# Shaping a nanobody interface against (R)-2-hydroxyglutarate dehydrogenase

The target is (R)-2-hydroxyglutarate dehydrogenase (hgdH) from *Acidaminococcus fermentans*. The site considered here is built mostly from loops, with smaller contributions from helices and a strand, and it mixes hydrophobic side chains with charged ones. The binder is a nanobody (VHH) of 121 residues.

Target sequence: MKVLCYGVRDVELPIFEACNKEFGYDIKCVPDYLNTKETAEMAAGFDAVILRGNCFANKQNLDIYKKLGVKYILTRTAGTDHIDKEYAKELGFPMAFVPRYSPNAIAELAVTQAMMLLRHTAYTTSRTAKKNFKVDAFMFSKEVRNCTVGVVGLGRIGRVAAQIFHGMGATVIGEDVFEIKGIEDYCTQVSLDEVLEKSDIITIHAPYIKENGAVVTRDFLKKMKDGAILVNCARGQLVDTEAVIEAVESGKLGGYGCDVLDGEASVFGKDLEGQKLENPLFEKLVDLYPRVLITPHLGSYTDEAVKNMVEVSYQNLKDLAETGDCPNKIK

Starting nanobody sequence: QVQLQESGGGLVQPGSSLRLSCAASGFDFDTYAMAWVRQAPGKGPEWVSSIYYSGTRTHYATSVKGRFSISRDNPSKTLYLQMNSLRPEDSAVYYCARMVQVQMGYTYDYRGQGTQVTVSS

In silico complex, binder last:
Amino acid sequence: MKVLCYGVRDVELPIFEACNKEFGYDIKCVPDYLNTKETAEMAAGFDAVILRGNCFANKQNLDIYKKLGVKYILTRTAGTDHIDKEYAKELGFPMAFVPRYSPNAIAELAVTQAMMLLRHTAYTTSRTAKKNFKVDAFMFSKEVRNCTVGVVGLGRIGRVAAQIFHGMGATVIGEDVFEIKGIEDYCTQVSLDEVLEKSDIITIHAPYIKENGAVVTRDFLKKMKDGAILVNCARGQLVDTEAVIEAVESGKLGGYGCDVLDGEASVFGKDLEGQKLENPLFEKLVDLYPRVLITPHLGSYTDEAVKNMVEVSYQNLKDLAETGDCPNKIK
Amino acid sequence: QVQLQESGGGLVQPGSSLRLSCAASGFDFDTYAMAWVRQAPGKGPEWVSSIYYSGTRTHYATSVKGRFSISRDNPSKTLYLQMNSLRPEDSAVYYCARMVQVQMGYTYDYRGQGTQVTVSS
């Protein structure tokens, strides 16, 4: 079976090859995304494709795949909104996705950003990179063991973040839509108001539900402790960006870290050095460095996350090809 | 096992109020977020409102904000929907639904048989 894998970076190639030892597919990995007629036509002679979130399986590209004889559409993503699912079903494409791949990868990045903000390492290292070794009052830090850490969202990722902060000696509290059983050894489940009132660090791990709107609003920020740290490595739409900028500028937030932005496609993945950003809110966020830390959606860019994405995608293809079904079928 | 039984529907005039109830049994009601979903004839299901396990936070579809109010009483294992200023477009079968988490959000694993609300002038 011939498989075309889109959006593969050089560092990921050994993982694709190693995972394939158990499956024996004829794989071709390309750095290109499925986003044009030309990149859709790359699938000529292939039986299956493995997509990423920046691949667009729209009507035009699905028509091309149908003409080329592509049989299976896999995506190594938890999100499936980049696929026109209804049209793909109409054309008869079986589809499958990767529902989860590494809660640890995302939780670790959130902890990292929180600790960089708490210990002022971005501020300090940016100065030493310019040969300034003076110690000043802005470098004075609270130890995390003297902090309360609030976790908003106690799903798989939020529980890993809670465990890590607990292991570092912090007092950990959290809030969720459900009562979460089995967390008592490392996290006390409380109301959102108690998280806001007590936390020195808040990390967001809730899903984004369009109908519910943002979680981090002006009212949310107003209720936080003065000088607290906020981190969002979940979804950009969970945070009112303008409200966060105002809170950092006023000193209400001591720091803000994120791996996601609402509208991030306009900047992430691009080299815009020396240019003014078209979105004025993103321009302001960048100008607030090092009190604002932005990573460009790197949460799943790890060895374990990529390994899981690839293994599950290969297994999904095997199941679809052998039985016409799989546990991760897009319905 | 899991049972959700809706009641309180009826035929009313525009501008009227109704209060729907949902009796829950066969599960630990106090640990679950709950929702109301409605379905008009010939249309797909439409989410109306949801409420946290504790009752401390609520969410509403844009079409019902300011008119509908979700609440719960955990000791009696009952979910409520207060519907004020009813409009003809609110006419539907209303279902009580138990929420569960999936990878990209939430879905419903059980719902009741529903209660009919008809708003007609």

Residues are numbered sequentially along each chain, without an antibody numbering scheme. In the starting model, all three of the nanobody's complementarity-determining regions (CDRs) meet the target segment from Glu175 to Lys181. All structures and outcomes described here are computed, and none is measured.

Each variant is compared with the template, meaning the best design so far. Swaps always refer to nanobody residues.

## 1. Tyr53Leu

Tyr53Leu, in CDR2, gives a far lower predicted affinity. In the template, Tyr53 forms a backbone-to-backbone hydrogen bond with target Val177 and rests against target Phe178 and Glu179. With leucine, the nanobody cannot be placed on the target with confidence, so no new contacts can be trusted. Leucine has the same backbone groups, which suggests that the broad, flat ring is what helps seat this loop. Tyr53 stays.

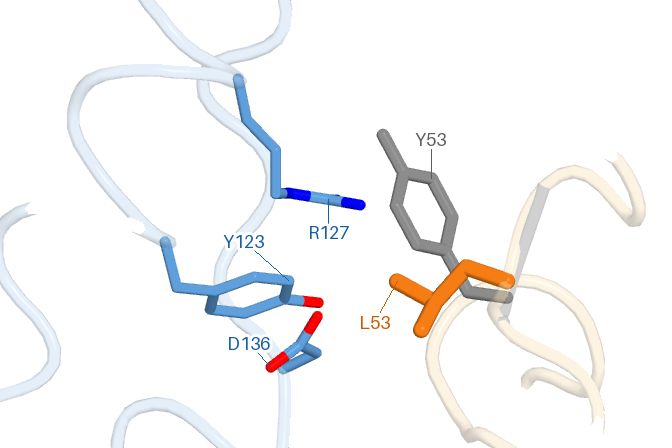
Tyr53Leu near target Tyr123, Arg127 and Asp136, with the old binder laid onto the new pose; in close-ups the old side chain is gray, the new one orange and target residues blue. These views use one predicted model apiece and draw its polar contacts as dashes; some don't hold up in repeat predictions, and the text doesn't count them.

## 2. Met104Glu

Met104Glu, in CDR3, gives a far higher predicted affinity. Methionine lies against target Ala78 and Gly79, whereas glutamate forms a salt bridge with target Arg235. The two side chains have similar reach, but only glutamate offers a negative charge to the arginine's guanidinium group, and this pairing probably accounts for the gain. The variant becomes the template.

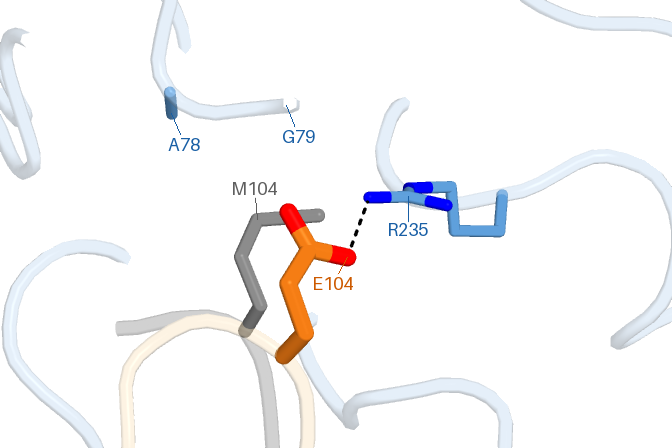
Met104Glu with target Ala78, Gly79 and Arg235.

## 3. Thr31Gly + Arg57Val

Thr31Gly + Arg57Val is predicted to be severely damaging. In CDR1, Thr31 touches target Glu179 and shares a backbone hydrogen bond with it. In CDR2, Arg57 forms a salt bridge with target Glu175 and leans on target Leu192. The variant yields no reliable model of the complex.

Glycine may loosen CDR1, and valine lacks both the length and the charge of arginine. Because the swaps come together, this variant alone cannot divide the blame. Neither is kept.

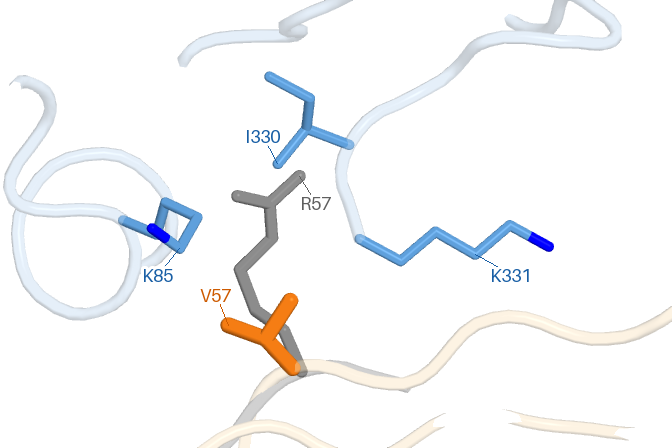
Arg57Val near target Lys85, Ile330 and Lys331, with the old binder overlaid on the new pose.

## 4. Thr31Ala

Thr31Ala is predicted to be tolerated, leaving affinity about the same. Alanine retains the backbone hydrogen bond to target Glu179 but gives up threonine's packing against it. Elsewhere, nanobody Gln103 gains a hydrogen bond to target Arg156, nanobody Asp28 comes near the like charge of target Glu179, and nanobody Arg57 leaves target Leu192.

These shifts may offset one another, and threonine's side chain appears dispensable. With no clear gain, the template keeps Thr31.

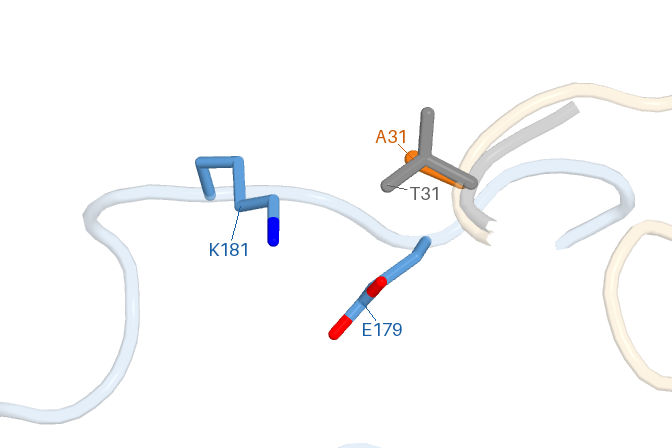
Thr31Ala beside target Glu179 and Lys181.

## 5. Glu104Tyr

Glu104Tyr makes a much poorer predicted binder. The swap removes the carboxylate that pairs with target Arg235, and the nanobody's placement becomes uncertain. Loss of charge may not be the whole explanation, since the uncharged methionine of the starting design is accommodated here. The bulky, rigid ring probably also fits badly where a flexible chain can settle. Glu104 is retained.

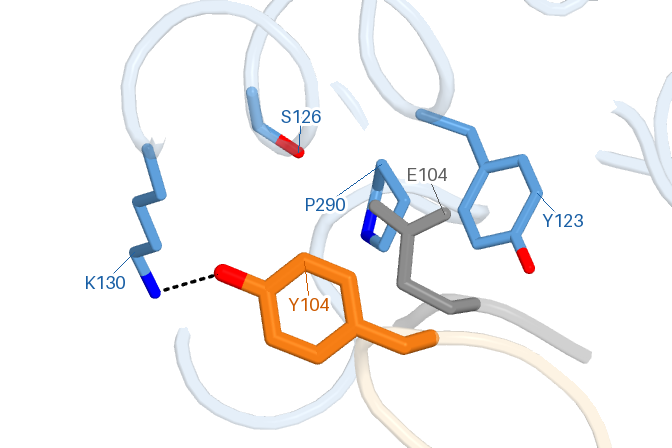
Glu104Tyr near target Tyr123, Ser126, Lys130 and Pro290, with the old binder superimposed on the new pose.

## 6. Tyr53His + Met99Trp

Together, Tyr53His + Met99Trp are expected to reduce affinity sharply. Nanobody Tyr53 in CDR2 and Met99 in CDR3 both press against target Phe178, and Tyr53 also makes the backbone bond to target Val177. No dependable arrangement emerges for the variant.

Histidine is smaller and more polar than tyrosine, while tryptophan is much bulkier than methionine. Either could spoil the fit around the target's phenylalanine, and their effects cannot be separated. The template is unchanged.

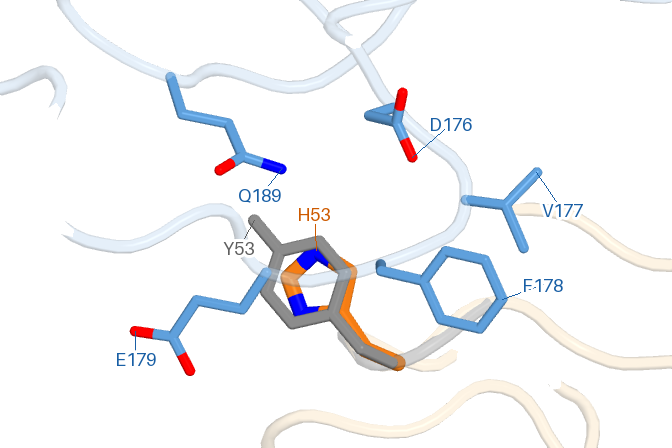
Tyr53His with target Asp176, Val177, Phe178, Glu179 and Gln189.

## 7. Asp30Ser + Thr31Ser

Predicted affinity is higher with Asp30Ser + Thr31Ser, two neighboring swaps in CDR1. Nanobody position 30 only grazes target Glu179, before and after. Ser31 keeps the backbone bond to that glutamate and replaces threonine's packing with a further hydrogen bond.

The new bond may help, as may removing a negative charge near an acidic stretch of the target, although nanobody Asp28 now sits close to target Glu179. Neither swap is isolated, so the credit belongs to the pair. Both enter the template.

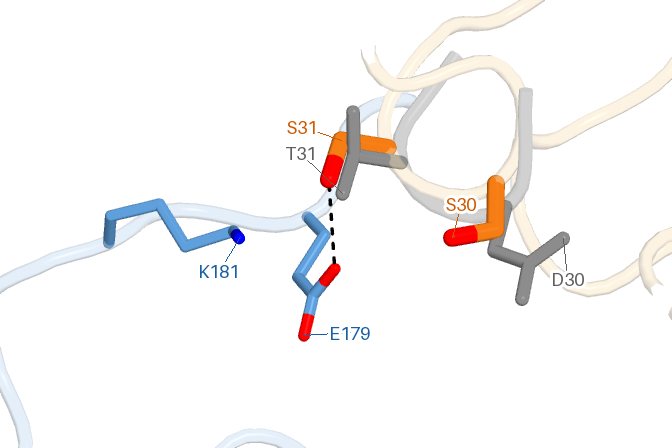
Asp30Ser + Thr31Ser beside target Glu179 and Lys181.

## 8. Gln101His

Gln101His, in CDR3, is expected to reduce affinity. Glutamine makes only glancing contact with target Gly155, Phe178 and Pro207. Histidine forms a hydrogen bond with target Asp176 and lies against target Phe178. Nanobody Tyr32, Tyr53 and Gln103 also gain packing against target Phe178, Val177 and Arg100, respectively.

The contacts do not explain the loss, and they show that a busier interface need not mean higher predicted affinity. The swap is not carried forward.

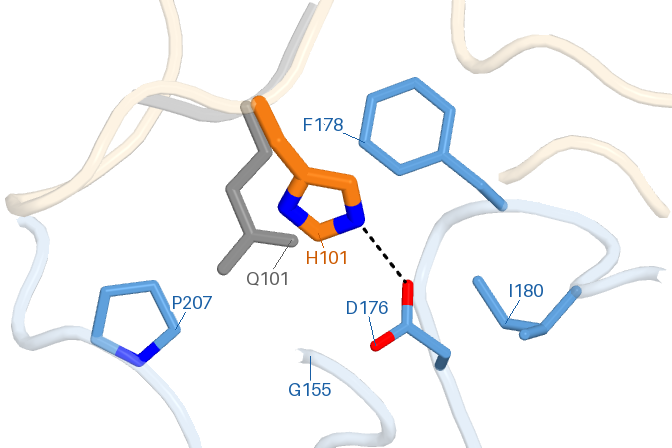
Gln101His among target Gly155, Asp176, Phe178, Ile180 and Pro207.

## 9. Ser31His

With Ser31His, the nanobody is a poorer predicted binder. Histidine preserves serine's hydrogen bonding to target Glu179 and adds packing against target Glu179 and Lys181. Farther away, nanobody Glu104 gains contact with target Ala78 and a hydrogen bond to the backbone of target Gly79.

However, nanobody Asp28 loses its salt bridge to target Lys181, even as it escapes the like charge of Glu179, and nanobody Ala33 loses contact with target Val177. A plausible reading is that the larger ring makes its contacts at the expense of its CDR1 neighbors. Ser31 stays.

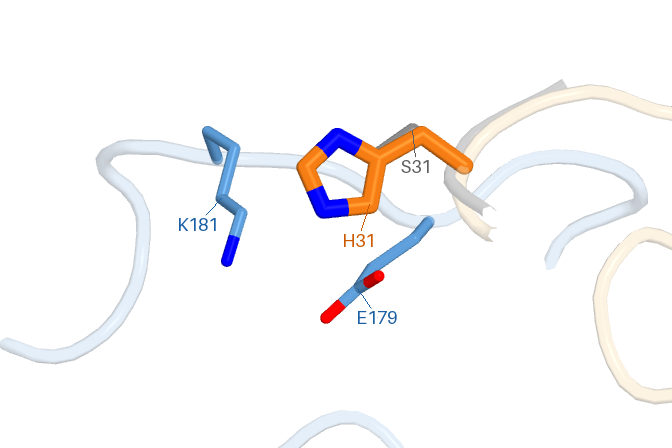
Ser31His with target Glu179 and Lys181.

## 10. Arg57Val

Arg57Val on its own lowers predicted affinity greatly. In the current template's model, Arg57 lies against target Leu192 without the salt bridge to target Glu175 seen earlier. With valine, no convincing complex is predicted.

Arginine's reach may therefore matter as well as its charge, since a short, branched side chain is unlikely to span the same gap. This swap could be enough to explain variant 3, which leaves the effect of Thr31Gly unknown. The template keeps Arg57.

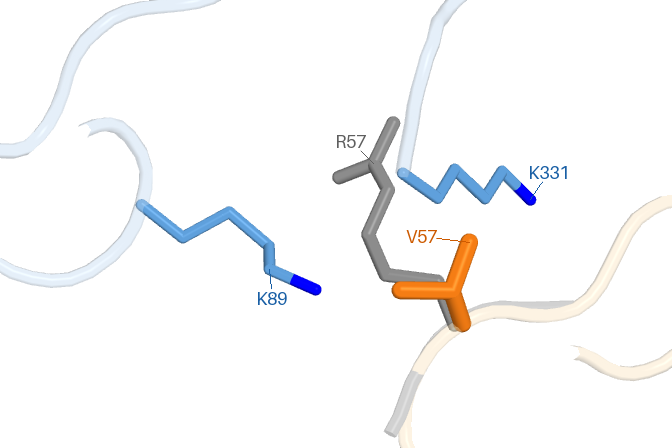
Arg57Val near target Lys89 and Lys331, with the old binder laid onto the new pose.

## 11. Gln101Arg + Gln103Ala

The CDR3 pair Gln101Arg + Gln103Ala is predicted to be advantageous. Where Gln101 only brushes the surface, Arg101 forms a salt bridge with target Asp176 and settles against target Gly155 and Phe178. Ala103 still touches target Pro99, but gives up glutamine's hydrogen bond to that residue's backbone and its contact with target Ala78. Nanobody Tyr32 gains contact with target Phe178.

Histidine at position 101 also reaches target Asp176 and Phe178, yet lowers predicted affinity. Arginine's full positive charge and flexible chain may make the difference, though a contribution from Ala103 cannot be excluded. Both swaps join the template.

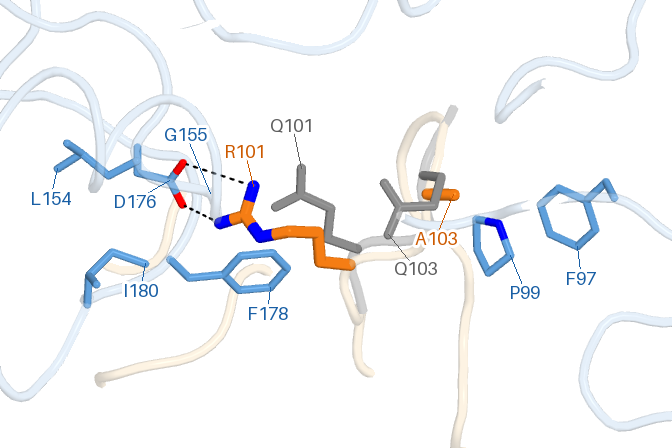
Gln101Arg + Gln103Ala among target Phe97, Pro99, Leu154, Gly155, Asp176, Phe178 and Ile180.

## 12. Ala33Lys

Ala33Lys, in CDR1, is predicted to be highly damaging. Alanine's methyl group fits against target Val177 and Phe178, whereas the lysine variant has no trustworthy placement. Although acidic target residues flank this pair in the sequence, the immediate contact is hydrophobic and probably too tight for a long, charged side chain. Ala33 is retained.

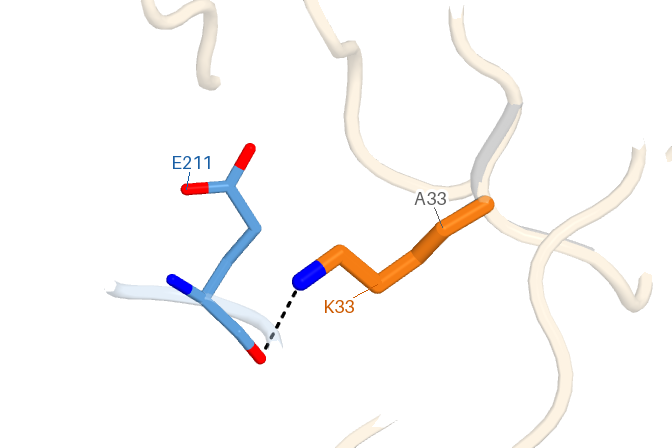
Ala33Lys near target Glu211, with the old binder overlaid on the new pose.

## 13. Tyr106Ile

Predicted affinity is lower for Tyr106Ile, in CDR3. Tyrosine spans a hydrophobic patch formed by target Val177, Phe178, Pro207 and Ile209. Isoleucine covers most of it but no longer reaches Val177.

The salt bridges from nanobody Glu104 to target Arg235 and from nanobody Arg57 to target Glu175 also disappear. Arg57 instead pairs with target Asp193, near the like charge of target Lys223, while nanobody Tyr52 gains a hydrogen bond to target Glu175. The ring at position 106 may thus both fill the patch and help position the rest of the interface. Tyr106 stays.

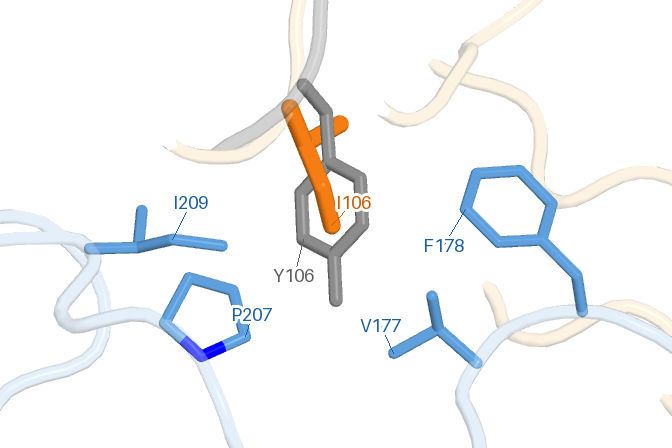
Tyr106Ile with target Val177, Phe178, Pro207 and Ile209.

## 14. Asp28Trp + His59Thr

Asp28Trp + His59Thr leaves predicted affinity essentially unchanged. In CDR1, Asp28 has a salt bridge to target Lys181 but also lies near the negative charge of target Glu179. Tryptophan removes both interactions and scarcely reaches the lysine. In CDR2, Thr59 rests on target Asn212 as histidine does.

Elsewhere, nanobody Tyr52 gains a hydrogen bond to target Glu175, nanobody Arg57 loses its bridge to that residue, and nanobody Tyr32 leaves target Phe178. Gains and losses may cancel, within or between the swaps. Neither is adopted.

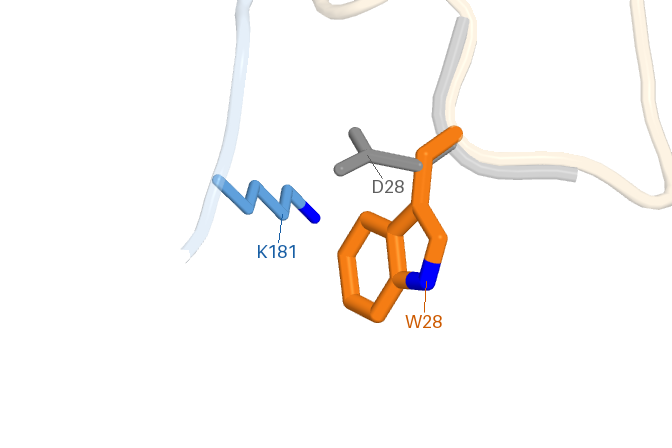
Asp28Trp beside target Lys181.

## The best design

The best design overall is variant 11, which carries Asp30Ser + Thr31Ser + Gln101Arg + Gln103Ala + Met104Glu. It is a far better predicted binder than the starting nanobody, and its interface is modelled with confidence.

Final sequence: QVQLQESGGGLVQPGSSLRLSCAASGFDFSSYAMAWVRQAPGKGPEWVSSIYYSGTRTHYATSVKGRFSISRDNPSKTLYLQMNSLRPEDSAVYYCARMVRVAEGYTYDYRGQGTQVTVSS

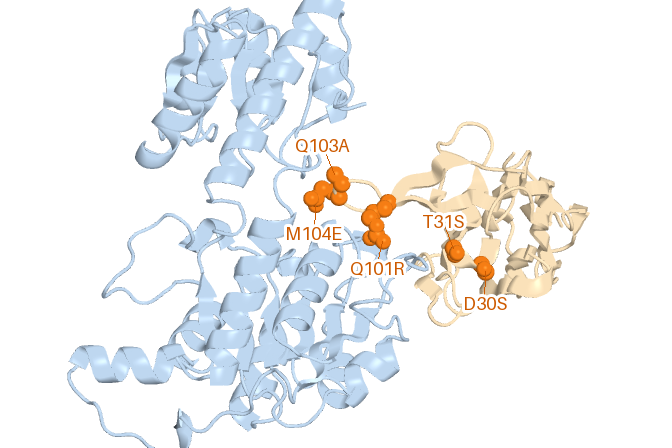
The whole final complex, with the target in pale blue, the nanobody in pale orange and the side chains that differ from the start as orange spheres.

## What this target wants from a binder

The predictions favor a close hydrophobic fit around target Val177 and Phe178. On the nanobody, this means tyrosines at positions 53 and 106 and a small alanine at 33, supported by Tyr32, Tyr52 and Met99. Backbone hydrogen bonds from nanobody positions 31 and 53 reach target Glu179 and Val177, respectively.

Around this center, they favor long side chains of complementary charge. The clearest case is nanobody Glu104 opposite target Arg235. Nanobody Arg57 reaches target Glu175 and Leu192, and nanobody Arg101, favored together with Ala103, pairs with target Asp176. In CDR1, small residues suit position 31, with serines at both 30 and 31 the preferred combination. Nanobody positions 28 and 59 appear more permissive, on the evidence of one joint variant.

The predictions argue against replacing Tyr53 or Tyr106 with aliphatic residues, shortening Arg57 to valine, or placing lysine at 33, tyrosine at 104, or histidine at 31 or 101. They favor side chains whose size and charge match the local surface over those that merely add contacts.